# Substitutions in a minibinder against Anaerovibrio Prp

The target was the ribosomal processing cysteine protease Prp from Anaerovibrio.

Target sequence: MIEIKVYRNSQGRISGYDVRGHHGEYGSDIVCAGISSLAQTALKGVGQHLHREVDYRVASGDLHARLKGVPDELTDAILETMLIGFYDIQEYDPDEISISVVQEV

Starting minibinder: GSFRFNGPSSPEARALALEALAMALGGAVVEVGNDPAMERAAIDMMRRQFPDLTEEEARELLEEEVRQWERELSQ

Structure prediction before any mutation:
Amino acid sequence: MIEIKVYRNSQGRISGYDVRGHHGEYGSDIVCAGISSLAQTALKGVGQHLHREVDYRVASGDLHARLKGVPDELTDAILETMLIGFYDIQEYDPDEISISVVQEV
Amino acid sequence: GSFRFNGPSSPEARALALEALAMALGGAVVEVGNDPAMERAAIDMMRRQFPDLTEEEARELLEEEVRQWERELSQ
């Protein structure tokens, strides 16, 4: 079972996300591999490709990421695509994935 | 979740989004040992988000990303 939280700032742009698995391993099955790769690739895209400062922690079964700067059109392109991917995977296995959006004030 | 994102607002943003999706799906394919079911699912997801892609274009992008991931993992 995978728990995903996506944080949106006061303007509605994604500012961070959390991915947590009850079994503690990425890649143990196809659903887990898909979610893990989306989350890690989004982090690489924002941090390494766009050179944005990101506070993050990657541990067994857990990934936490927070933009330190203001989200913009390019971070939206990466992070919203990640979120669409999460919903697409959820459709194939709805009992294994929980996605929630946290609106920050 | 809201799907109020109206897609990338510029050709640059669209290219970045497509590249990020292809890269992520290529990584997932490699992670599961190039399972054909995952390859099929990856192509379908790319075309759902980018409906103007042909199957051949989506497959070429995915295969390029798979090769890139395999090269990085071999180092």

All structures and binding outcomes described here were computed, and none was measured.

## 1. Q49A

The first candidate, Q49A, scored below the starting design. It reduced a polar amide on the binder's second helix to a methyl group. Neither sequence could be placed reliably on the target, so no contact explained the difference, and Gln49 stayed.

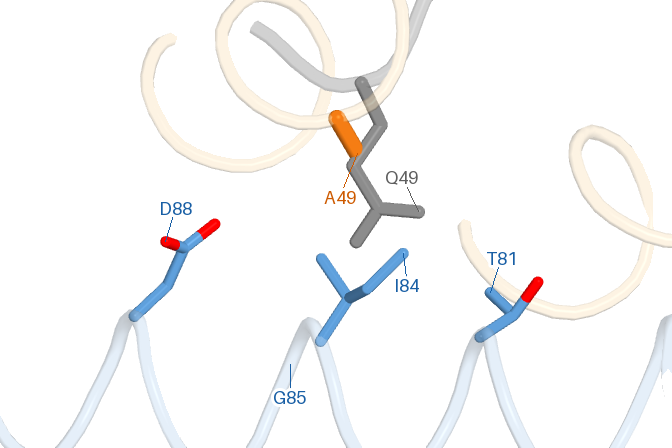
Q49A near target Thr81, Ile84, Gly85 and Asp88, with the old side chain gray, the new one orange and target residues blue. The close-ups each come from a single predicted structure, whose polar contacts are dashed; the description keeps to bonds found in a majority of the models.

## 2. F5Y

F5Y brought a large predicted gain and became the working design. With Phe5 in its N-terminal loop, the binder had no dependable position; now Tyr5 lay against target Asp76 and Glu80. The added hydroxyl plausibly made the ring a better neighbour for these acidic side chains.

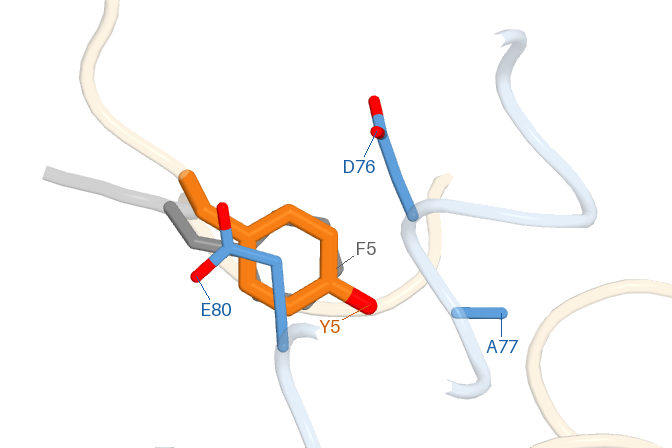
F5Y beside target Asp76, Ala77 and Glu80.

## 3. S10D+V32A

With S10D+V32A, predicted affinity fell sharply. Binder Ser10, in a loop, had grazed target Glu73, and Val32, on the first helix, had rested on target Asp29; afterwards the whole placement was uncertain. Either repulsion between two carboxylates or the loss of valine's bulk could have been responsible.

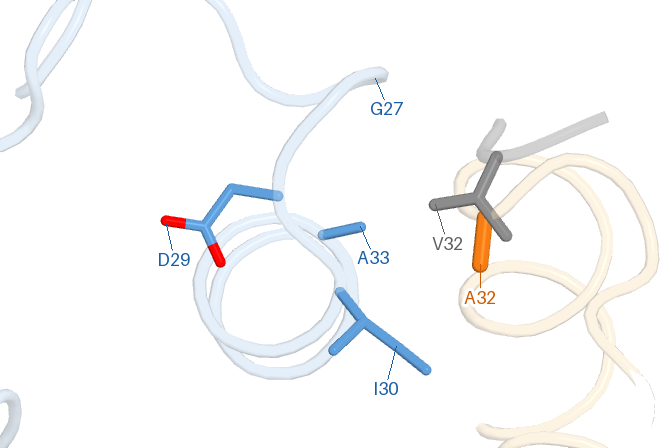
V32A near target Asp29, Ile30 and Ala33.

## 4. L16F+A37S

L16F+A37S was far inferior by the score. On the binder's first helix, Leu16 had fitted against target Leu50, Leu74 and Ile78, while Ala37, on the second, had just reached target Ile30. The candidate lacked a convincing binding mode. A rigid ring may have crowded the hydrophobic patch, although the serine's share was unknown.

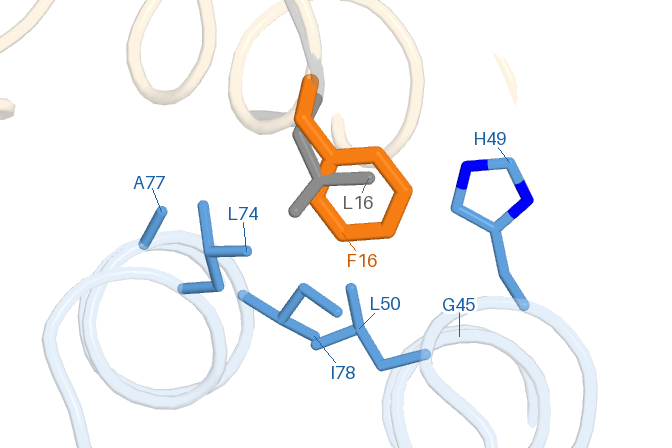
L16F among target His49, Leu50, Leu74 and Ile78.

## 5. G27N

G27N made the design more likely to bind, by the model, and was kept. Gly27, on the binder's first helix, had only brushed target Ser37, whereas Asn27 packed against it and formed a hydrogen bond. The serine's hydrogen bond to the binder backbone also moved from Ala24 to Ala28. Giving that hydroxyl an amide partner probably helped, as might removing a flexible glycine from a helix.

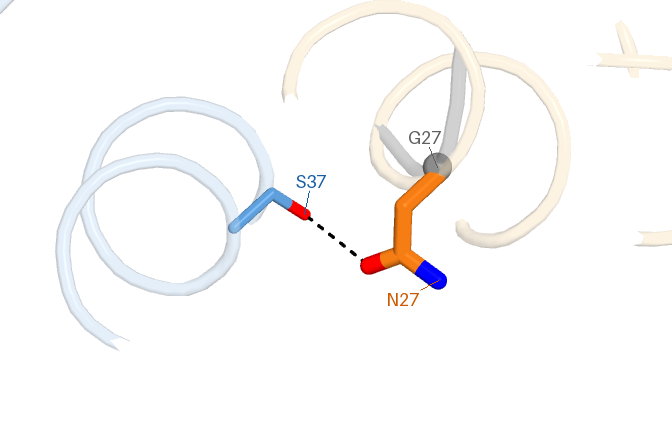
G27N next to target Ser37.

## 6. L16V+R48K

Predicted affinity rose with L16V+R48K, and both substitutions joined Tyr5 and Asn27 in the working design. Binder Val16 held on to target Leu50 and Ile78 but gave up Leu74, and binder Ala20 now met Ile78, perhaps because the helix could settle closer. On the second helix, Lys48 preserved arginine's salt bridges to target Asp88 and Glu91 and added packing against Asp88. Neither substitution could be credited alone.

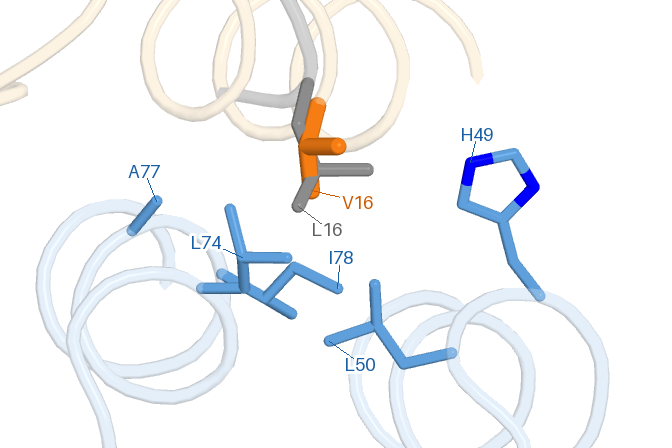
L16V facing target Leu50, Leu74 and Ile78.

## 7. Y5N

Y5N scored far below the working design. Binder Tyr5 had covered target Asp76 and Glu80, but with asparagine there the complex was no longer well defined. Polarity alone was apparently insufficient without the reach and broad face of the ring.

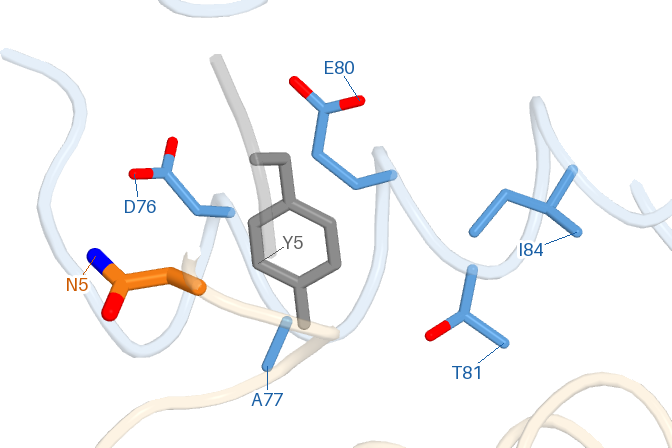
Y5N, laid onto the earlier design's pose, near target Asp76, Ala77 and Glu80.

## 8. A13T+M38Q

A large predicted loss followed A13T+M38Q. Ala13, on the binder's first helix, had lightly touched target Glu73, Leu74 and Ala77, and Met38, on the second, had leaned on target Ile30. No trustworthy placement remained. Branched threonine may have fitted poorly, or glutamine may have been too polar a partner for isoleucine.

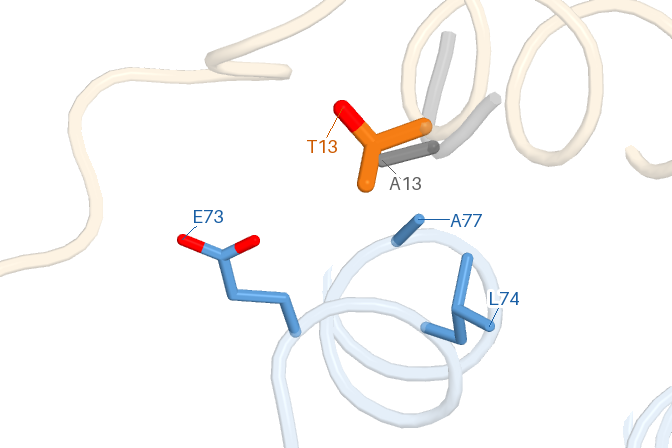
A13T beside target Glu73, Leu74 and Ala77.

## 9. K48S

K48S left the design much less likely to bind, by the model. Binder Lys48 had formed salt bridges with target Asp88 and Glu91, whereas Ser48 made no lasting contact. Serine, being short and neutral, presumably could not replace a long, positively charged side chain at this acidic pair.

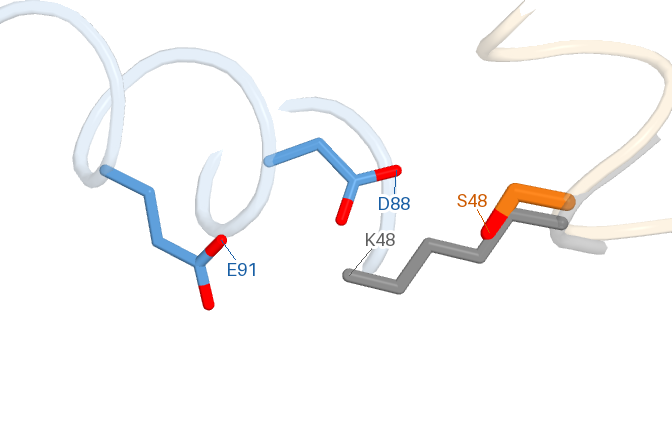
K48S opposite target Asp88 and Glu91.

## 10. K48R+E56A

K48R+E56A scored about level with the working design, which was retained. Binder Arg48 reproduced lysine's salt bridges to target Asp88 and Glu91 and its packing on Asp88. Position 56, on the binder's third helix, had no persistent target contact as glutamate or alanine. Either basic residue therefore seemed acceptable at position 48.

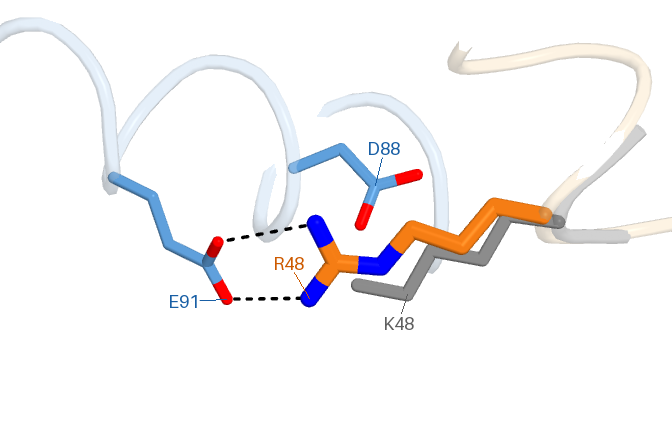
K48R with target Asp88 and Glu91.

## 11. M45L

Predicted affinity dropped steeply with M45L. Met45, on the binder's second helix, had stretched across target Gly85, Asp88 and Ile89, but leucine reached only Asp88. Both residues are hydrophobic, so shape was the likely cause: a flexible, unbranched methionine can follow the hollow over a glycine more readily than a forked leucine.

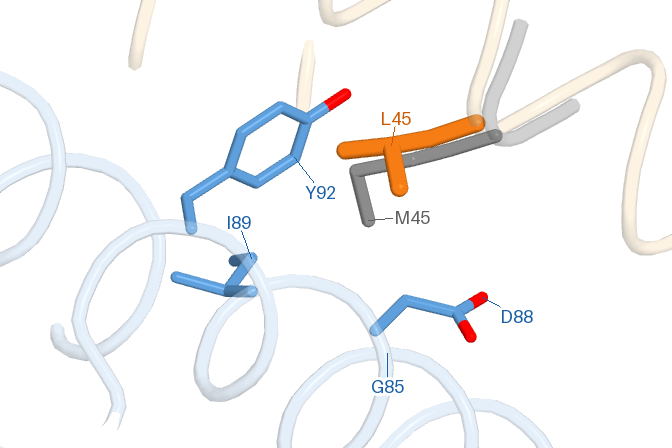
M45L near target Gly85, Asp88, Ile89 and Tyr92.

## 12. E31R+A37E

The candidate carrying E31R+A37E was markedly inferior by the score. Glu31, on the binder's first helix, had skimmed target Gly27, Ala33 and Ser37. Arg31 packed against target Tyr26 and Ala33 and hydrogen-bonded to Ser36 and, backbone to backbone, to Gly27. Binder Glu37 grazed target Tyr92, where alanine had made no stable contact. These richer contacts did not explain the loss.

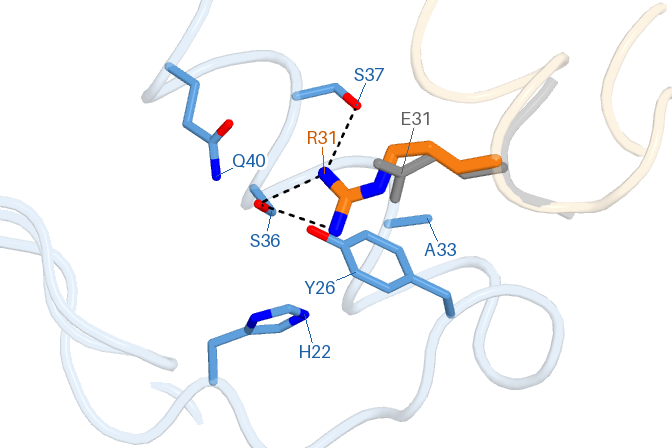
E31R among target Tyr26, Ala33, Ser36 and Ser37.

## 13. F3Y+V16W

F3Y+V16W produced a large predicted loss. In the binder's loop, Tyr3 kept phenylalanine's contacts with target Gly12 and Arg13 but exchanged packing on Asp76 for a hydrogen bond. Trp16 added target His49 to Leu50 and Ile78, and binder Met23 picked up target Lys44. The contacts gave no clear cause, though tryptophan may have been too bulky to seat well.

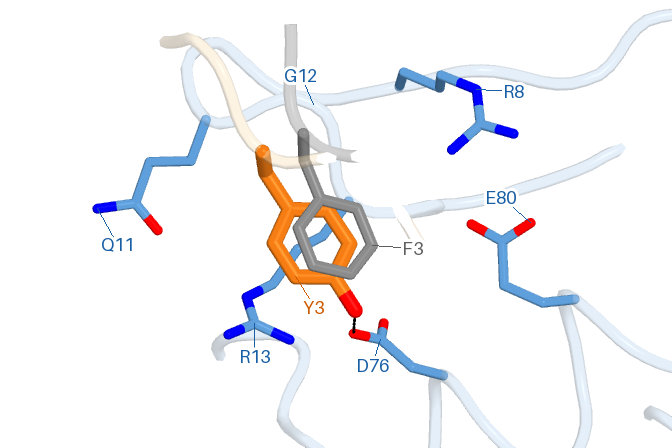
F3Y beside target Gly12, Arg13 and Asp76.

## 14. Y5R

By the model, Y5R was far less likely to bind. Binder Arg5 failed to maintain tyrosine's contacts with target Asp76 and Glu80, and nearby Phe3 came away from target Gly12, Arg13 and Asp76. Complementary charge did not replace the ring, which seemed to help hold the loop in place.

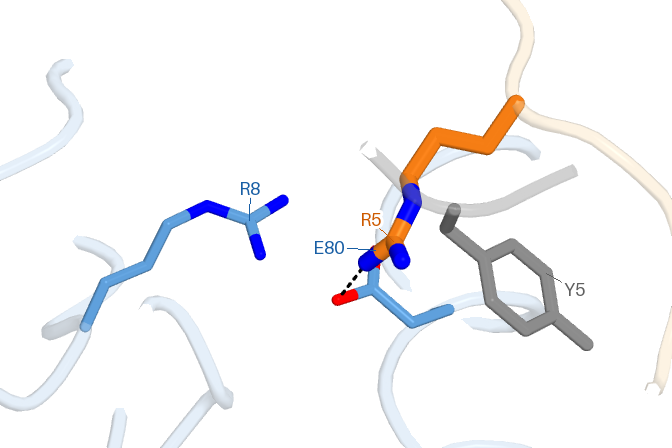
Y5R near target Arg8 and Glu80, with the old binder laid onto the new pose.

## 15. A13I

A13I sent predicted affinity sharply down. Binder Ile13 pressed on target Glu73 and Leu74, which alanine had merely brushed, but binder Phe3 lost target Asp76 and binder Glu12 lost Leu74. The larger side chain probably acted as a wedge, making its own contacts at the expense of others.

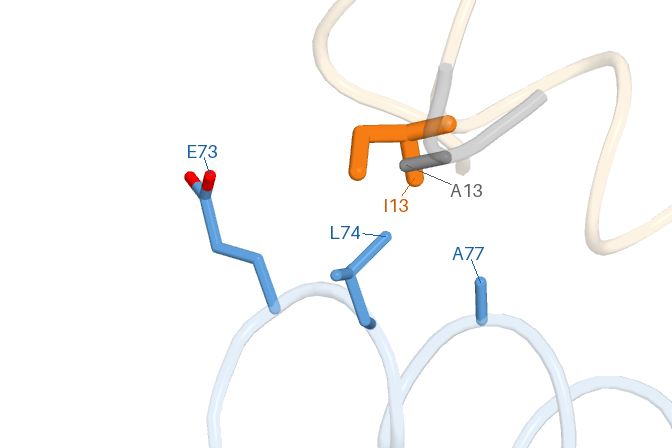
A13I facing target Glu73, Leu74 and Ala77.

## 16. A37E+K48R

Predicted affinity was essentially unchanged by A37E+K48R, and neither substitution was adopted. Binder Glu37 reached target Ile30, unlike alanine, and binder Ala24 gained packing on target Ser37. Arg48 kept the salt bridges to target Asp88 and Glu91 without lysine's packing. Tolerance of Glu37 here pointed to E31R as the likelier problem in candidate 12.

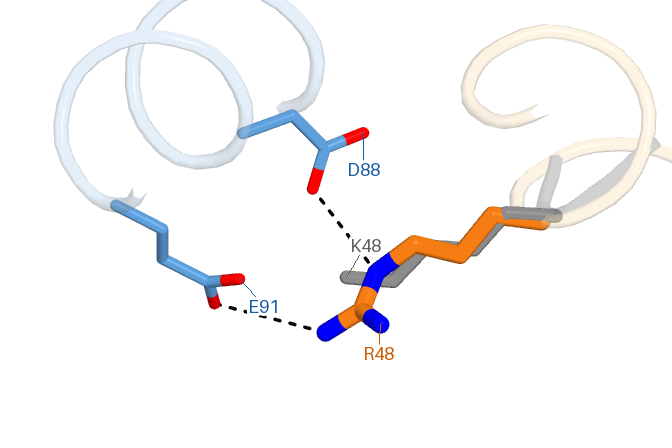
K48R alongside target Asp88 and Glu91.

## 17. Y5F+N27G

Y5F+N27G, which restored two starting residues, scored far below the working design. Binder Phe5 still lay on target Asp76 and Glu80 and added Ala77, while binder Glu31 gained packing on target Ala33. Binder Gly27 lost asparagine's hydrogen bond to target Ser37, whose backbone partner reverted from Ala28 to Ala24. Either missing polar group could have mattered.

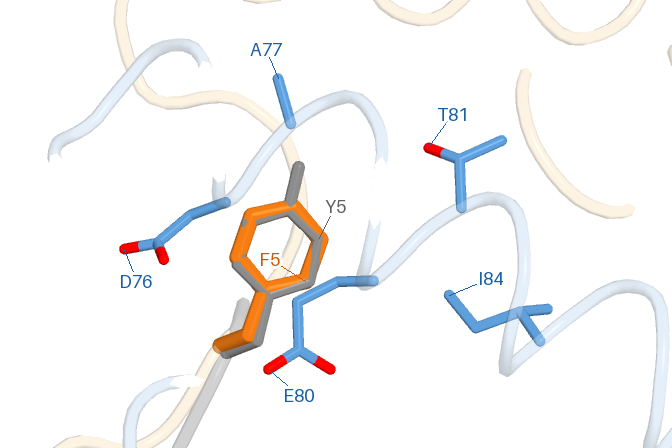
Y5F near target Asp76, Ala77 and Glu80.

## 18. Y5F+A17Q

Y5F+A17Q was greatly inferior by the score. Binder Tyr5 had rested on target Asp76 and Glu80, and Ala17, on the first helix, on target Ala77; the candidate could not be positioned with confidence. Glutamine may have overfilled a close alanine-to-alanine contact, but its effect was inseparable from that of losing the hydroxyl.

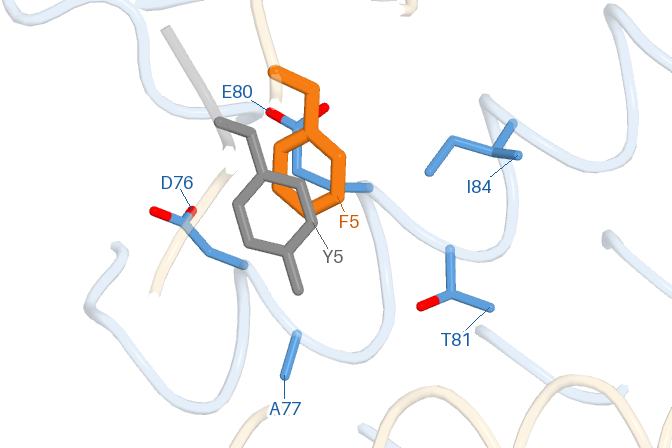
Y5F with target Asp76, Ala77, Glu80 and Thr81.

## 19. Y5F

On its own, Y5F gave a large predicted loss. Binder Phe5 retained target Asp76 and Glu80 and added Ala77 and Ile84. Farther away, binder Ala41 met target Tyr92 and binder Met23 left target Thr41, suggesting a shift across the interface. This isolated the hydroxyl's importance, although no hydrogen bond from Tyr5 was seen to explain it. Its removal might also have sufficed for the previous two losses.

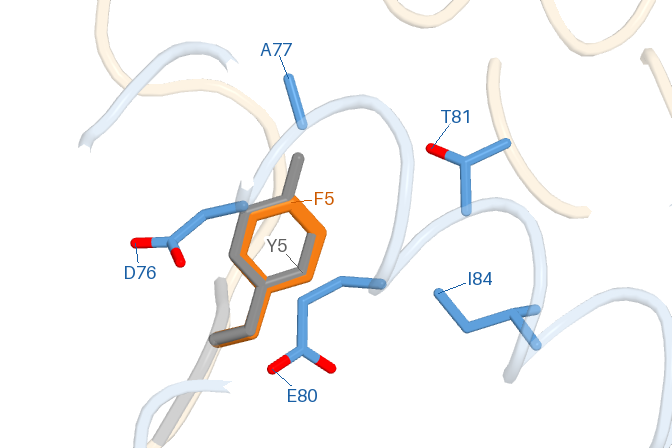
Y5F against target Asp76, Ala77, Glu80 and Ile84.

## The final design and what the predictions favored

The best design was candidate 6, carrying F5Y+L16V+G27N+R48K. It scored far above the start and had a confidently predicted interface.

Final sequence: GSFRYNGPSSPEARAVALEALAMALGNAVVEVGNDPAMERAAIDMMRKQFPDLTEEEARELLEEEVRQWERELSQ

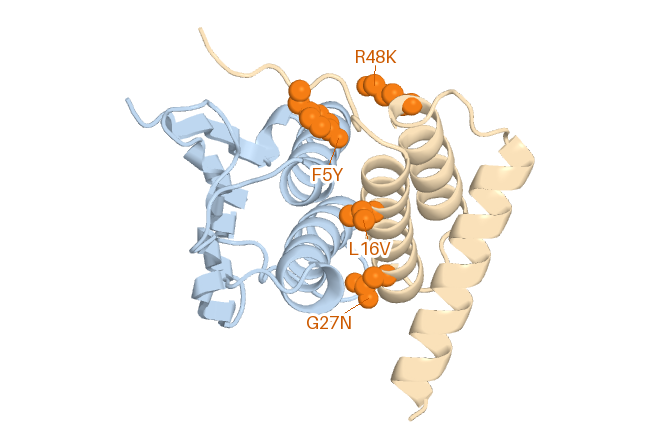
The final complex, with the target pale blue, the binder pale orange and side chains that differ from the start as orange spheres.

In the binder's N-terminal loop, the predictions favored tyrosine at position 5, against target Asp76 and Glu80; phenylalanine, asparagine and arginine all fared far worse. Nearby, binder Phe3 covered target Gly12, Arg13 and Asp76, and binder Ser9 hydrogen-bonded to target Glu73.

Along the first helix, they favored compact nonpolar side chains facing target Leu50, Leu74, Ala77 and Ile78. The evidence was clearest for Ala13, since Val16 and Ala17 were varied only in pairs and Ala20 never. Farther along, Asn27 was preferred to glycine as a partner for target Ser37.

On the second helix, they favored flexible Met45 over target Gly85 and Ile89, and lysine or arginine at position 48 for target Asp88 and Glu91. Binder Met38 joined Val32 on target Ile30, and binder Gln49 hydrogen-bonded to the backbone of target Thr81.

The predictions argued against bulk at binder position 13, leucine at 45, a short neutral residue at 48 and, less certainly, aromatics at 16 or arginine at 31. Extra contacts alone were a poor guide, as several candidates gained them while predicted affinity fell.